# Changing side chains on a minibinder for Arabidopsis Ribonuclease 1

The starting design is an 88-residue helical minibinder that sets its last helix and C-terminal tail against Ribonuclease 1 from Arabidopsis thaliana.

Target: ASSSSEDFDFFYFVQQWPGSYCDTQKKCCYPNSGKPAADFGIHGLWPNYKDGTYPSNCDASKPFDSSTISDLLTSMKKSWPTLACPSGSGEAFWEHEWEKHGTCSESVIDQHEYFQTALNLKQKTNLLGALTKAGINPDGKSYSLESIRDSIKESIGFTPWVECNRDGSGNSQLYQVYLCVDRSGSGLIECPVFPHGKCGAEIEFPSF

Starting design: QNLSPEDPMFQELRQAYERAKRADPEGQRRILEEFRQRMRREGGAALEYLEIMGVDLDDILEQLLRFLQQNLEAAENYMNMLGNSVFR

The binder's terminal R88 rests among target W46, Y54 and H101, while its M81, N84 and S85 gather around E163 on a target strand. Near the other end of the chain, binder E6 and D7 form salt bridges with target K100. All structures and shifts in binding described here are computed, not measured.

## R88Y

Q: Besides its aromatic neighbours, binder R88 meets target N48 through a hydrogen bond, and its backbone bonds to target H96, K100 and H101. What does tyrosine do here?

A: It brings a large predicted loss. The mutant cannot be placed reliably, so its contacts are unknown. The site may need arginine's charge and reach.

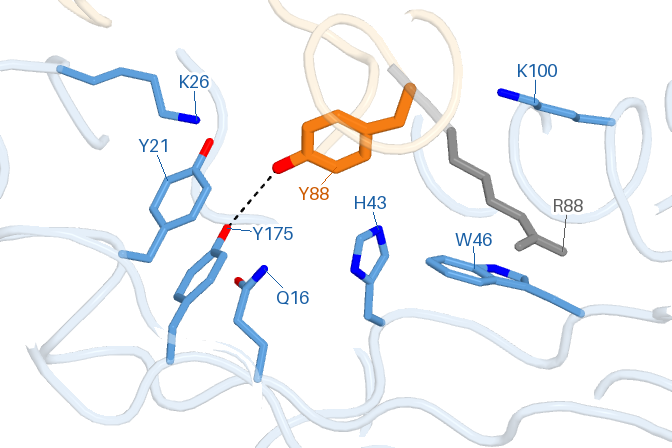
R88Y, with the old side chain gray, the new one orange and target residues, including H43, W46 and K100, blue. Each close-up shows one of several predicted models, with close polar atoms joined by dashes; the text counts only contacts that most of the models share.

## S85R

Q: Binder S85, in the tail, hydrogen-bonds to target E163. How does arginine fare beside that acid?

A: It scores far below the start, and the modelled complex becomes uncertain. Despite its complementary charge, arginine is probably too large for the space.

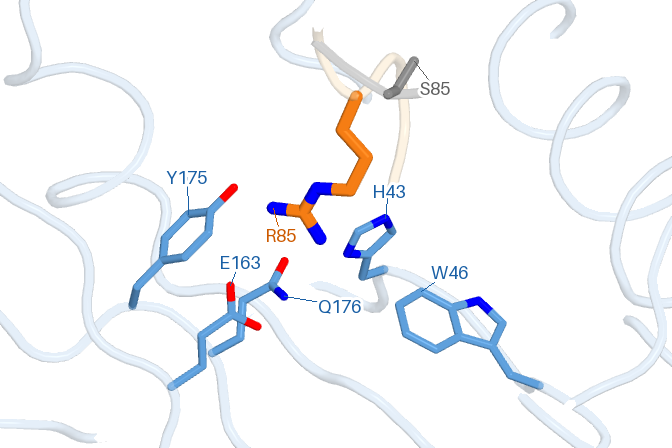
S85R near target H43, E163 and Q176, with the old binder overlaid on the new pose.

## Q1N, Y49Q and R88I

Q: Binder Q1 contacts target P55 and S56, Y49 in helix 3 grazes target H96, and R88 occupies its aromatic site. What if they become asparagine, glutamine and isoleucine?

A: Predicted binding is greatly reduced, with no dependable placement. Losing R88 is a plausible cause, though the changes are not separated.

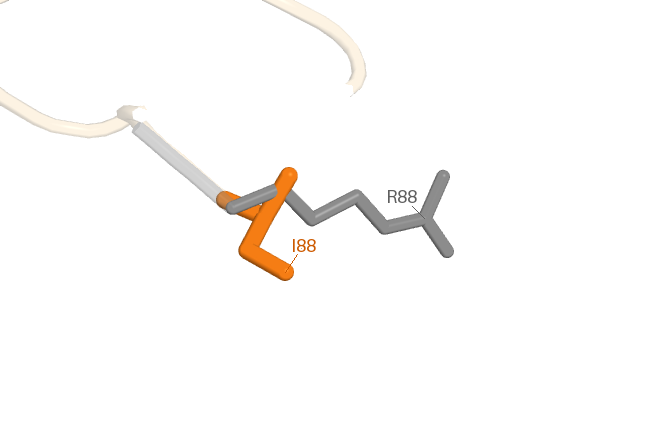
R88I, with the old binder overlaid on the new pose and no target residue near enough to draw.

## N77D

Q: In helix 5, binder N77 lies against target K198 and hydrogen-bonds to its backbone. What happens with aspartate?

A: This is a predicted gain, and the mutant becomes the running best. D77 only brushes target R166 and K198, so direct contacts don't explain it. A negative charge may suit this positive neighbourhood.

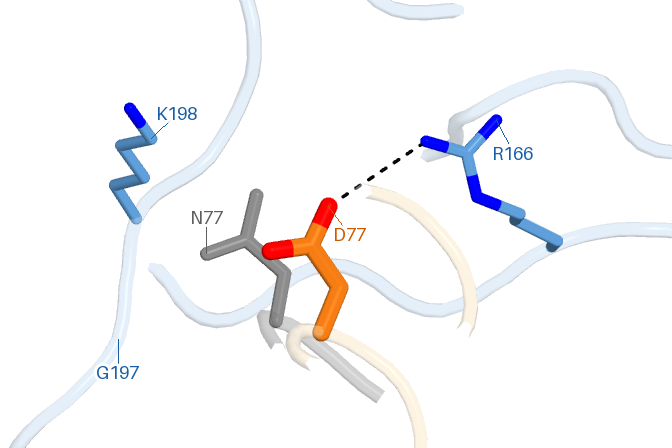
N77D beside target R166, G197 and K198.

## R88W

Q: Can tryptophan stand in for binder R88 among target W46, Y54 and H101?

A: The mutant scores far below the running best and has no trustworthy pose. A bulky, neutral ring system seems unable to replace arginine's polar interactions.

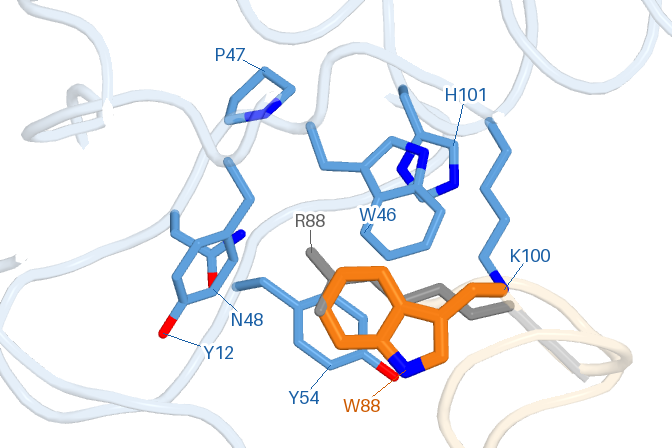
R88W with target W46, N48, Y54 and H101.

## L3P, Q63R and N80D

Q: Binder L3, in the opening loop, skims target S56 and N57. Q63 in helix 4 grazes target Q25, and N80 in helix 5 rests on target H196 and G197. What follows from proline, arginine and aspartate, respectively?

A: Predicted binding is essentially unchanged, and none is kept. P3 and D80 retain the old contacts, R63 meets target T24, and binder D56 gains a salt bridge to target K26. Extra contacts need not add up to a gain.

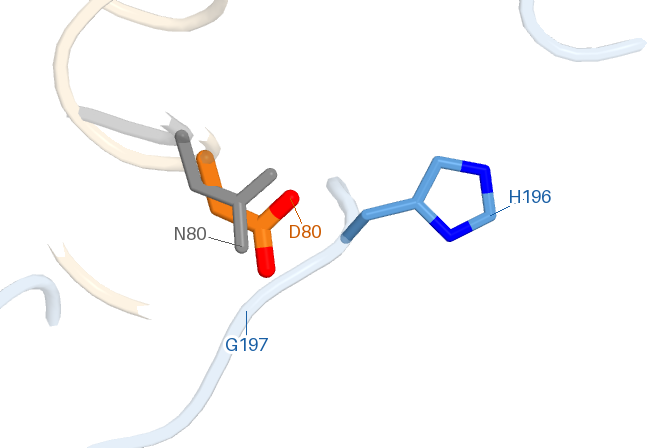
N80D next to target H196 and G197.

## N84Y

Q: Binder N84, in helix 5, hydrogen-bonds to target E163 and the backbone of target H196. How does tyrosine compare?

A: The predicted loss is large, and the binder's position becomes unclear. A long aromatic side chain probably cannot bridge these partners as the compact amide does.

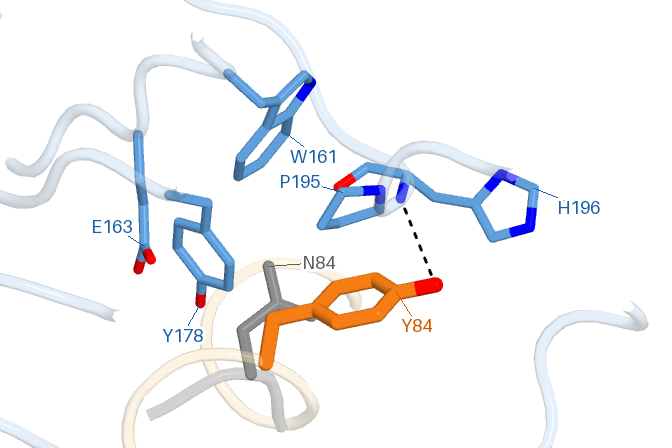
N84Y among target W161, E163, Y178 and H196.

## P8R, Y49F and M53L

Q: Binder P8, in helix 1, has no lasting target contact. In helix 3, Y49 now leans on target H96, and M53 on target F93 and H96. What do arginine, phenylalanine and leucine do in their places?

A: Predicted binding is improved, and all three join the running best. R8 remains without a steady partner, while F49 and L53 keep the same ones. The hydrophobic fit may be better, but the contacts don't show why, and no single change can take the credit.

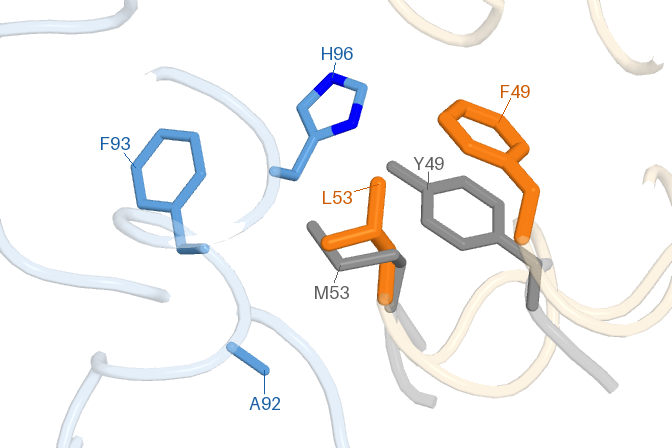
M53L and Y49F with target A92, F93 and H96.

## N80D

Q: In the running best, binder N80 sits against target G197. What does aspartate do on its own?

A: The mutant scores about level and is set aside. D80 also sits against G197, suggesting that negative charge matters little here.

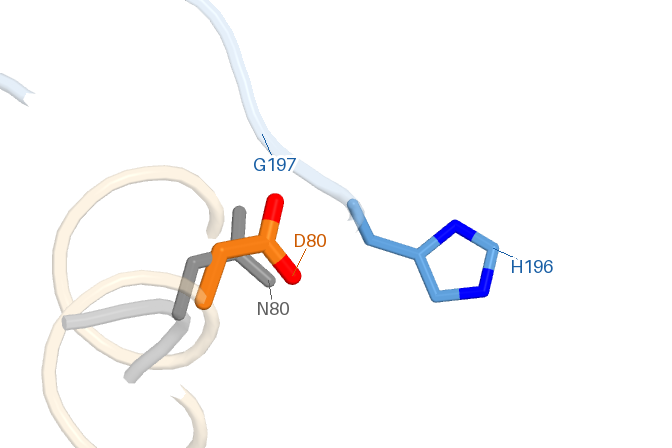
N80D alongside target H196 and G197.

## R88F

Q: Binder R88 still contacts target W46, Y54 and H101 and hydrogen-bonds to target N48. What about phenylalanine?

A: Predicted binding is sharply reduced. F88 keeps the ring contacts and backbone hydrogen bonds but lacks the bond to N48. That points to arginine's charged, hydrogen-bonding tip as the missing ingredient.

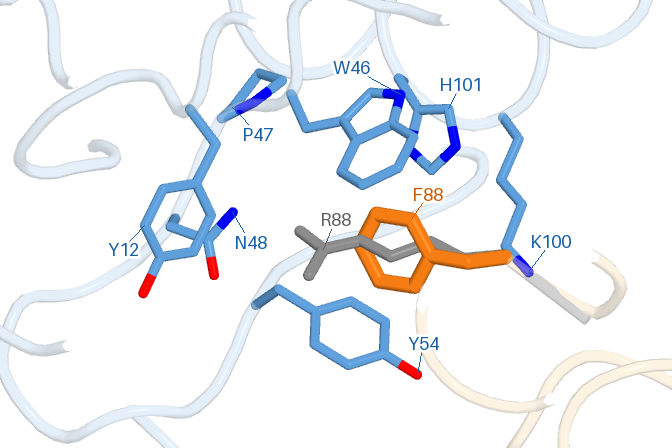
R88F among target W46, N48, Y54 and H101.

## S85T

Q: Binder S85 now hydrogen-bonds to target E163 and Q176. What does threonine's extra methyl group do?

A: The result is a predicted loss. T85 bonds to target H43 and Q176 but merely touches E163. The methyl may turn the hydroxyl away from the acid, which, like S85R, suggests a cramped site.

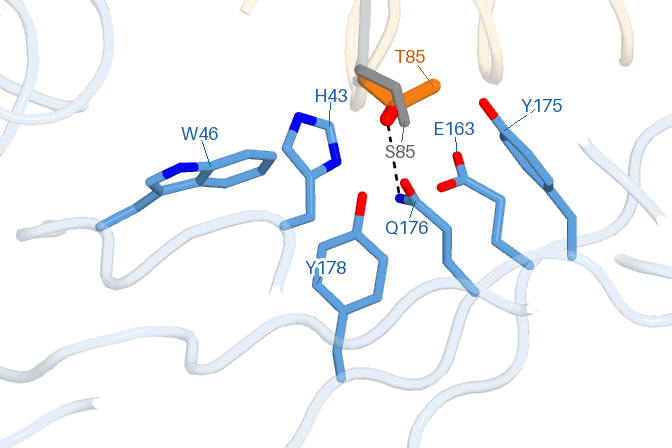
S85T with target H43, E163 and Q176.

## E73W

Q: Binder E73, in helix 5, forms a salt bridge with target K198. What happens when tryptophan replaces it?

A: Predicted binding holds steady, and E73 stays. W73 finds no consistent partner, so the bridge probably contributes little.

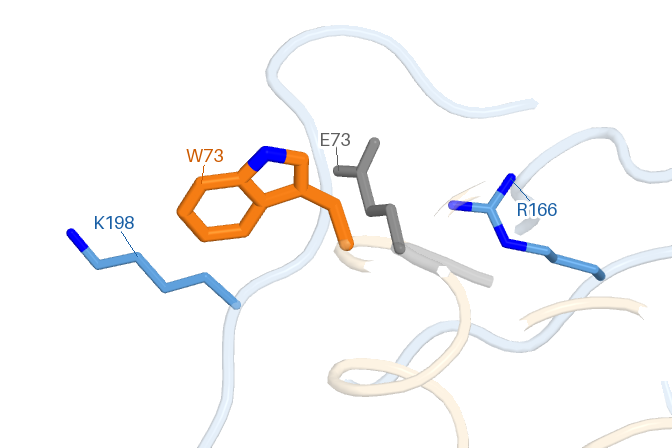
E73W near target R166 and K198.

## R66Q

Q: From helix 4, binder R66 hydrogen-bonds to target Q25. How does the shorter, neutral glutamine fare?

A: It scores about the same as the running best and is not kept. Q66 loses the contact, which appears dispensable. Binder S85 also loses its bonds to target E163 and Q176, a caution against explaining S85T by a lost bond alone.

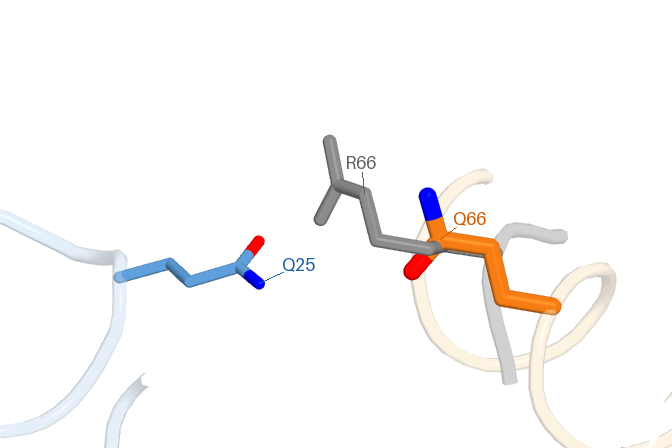
R66Q beside target Q25.

## N80Y

Q: Binder N80 rests on target G197. What does a tyrosine ring do there?

A: It gives a slight predicted gain and is carried forward. Y80 covers target H196 as well as G197, and binder D77 gains a hydrogen bond to the backbone of target K198. The ring may offer this loop a broader surface.

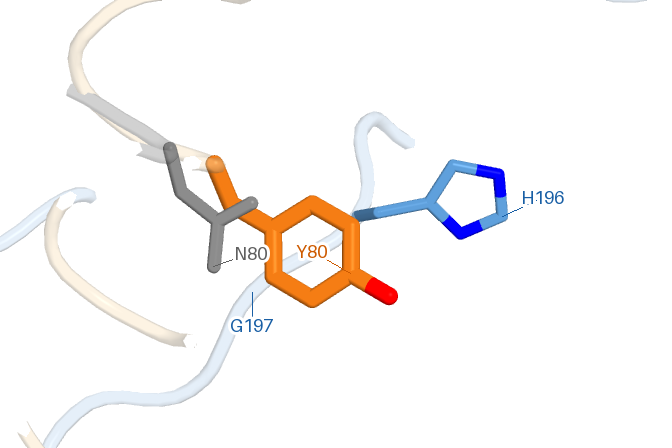
N80Y with target H196 and G197.

## F49Y, Q63R and Y80D

Q: Binder F49 lightly touches target H96, Q63 grazes target Q25, and Y80 covers target H196 and G197. What if they become tyrosine, arginine and aspartate?

A: The mutant scores below the running best. Y49 has no stable contact, R63 skims target T24, K26 and R166, and D80 keeps its neighbours. Binder L53 loses contact with target Y21 and F93, so a disturbed helix 3 may contribute.

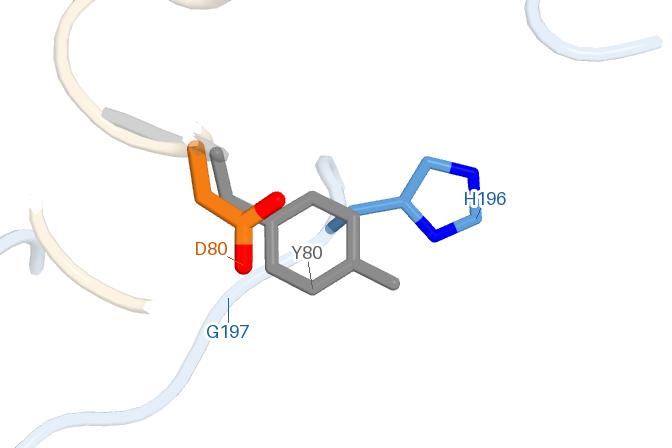
Y80D beside target H196 and G197.

## R14K, Q63R and Y80D

Q: Binder R14, in helix 1, has no regular target partner. What if it becomes lysine while Q63, by target Q25, becomes arginine and Y80, on target H196 and G197, becomes aspartate?

A: Predicted binding is about unchanged, so the running best stands. K14 has no partner either, R63 hydrogen-bonds to target T24, and D80 keeps the loop contacts. This hints that F49Y mattered in the previous mutant, without isolating it, and that Y80's advantage is small.

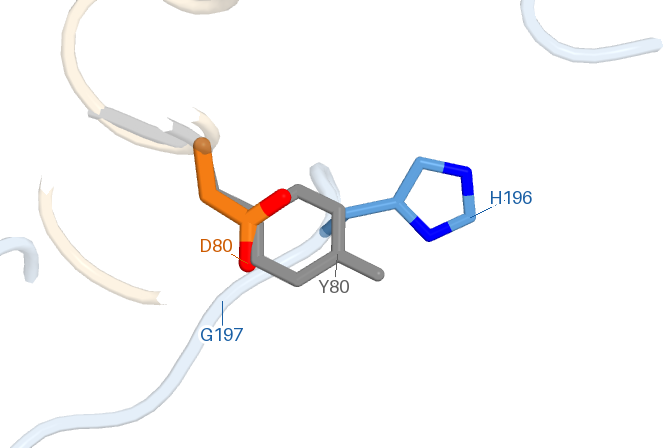
Y80D with target H196 and G197.

## The final design

The overall best carries P8R, Y49F, M53L, N77D and N80Y. It scores far above the start, with a confidently predicted interface.

Final design: QNLSPEDRMFQELRQAYERAKRADPEGQRRILEEFRQRMRREGGAALEFLEILGVDLDDILEQLLRFLQQNLEAAEDYMYMLGNSVFR

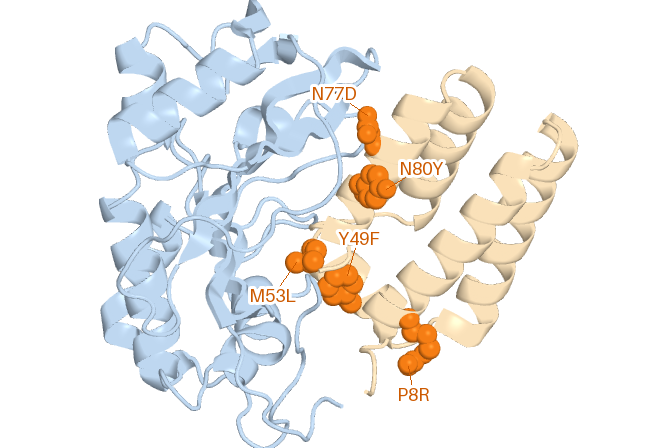
The final complex, with the target pale blue, the binder pale orange and side chains that differ from the start as orange spheres.

## What this target wants

The predictions favor keeping the binder's C-terminal end intact. Position 88 wants arginine, which both lies among target W46, Y54 and H101 and hydrogen-bonds to target N48. Beside target E163, positions 84 and 85 want compact polar side chains, asparagine and serine. Avoid aromatics at 88, tyrosine at 84 and even modest extra bulk at 85.

Around that anchor, the predictions favor aspartate at binder position 77, near target R166 and K198, and mildly prefer tyrosine at 80. Hydrophobic F49 and L53 on the binder suit the patch at target F93 and H96, though their gain comes only as a set with P8R. Binder E6 and D7 pair with target K100 in both the starting and final designs but are untested, while positions 66 and 73 tolerate the replacements tried.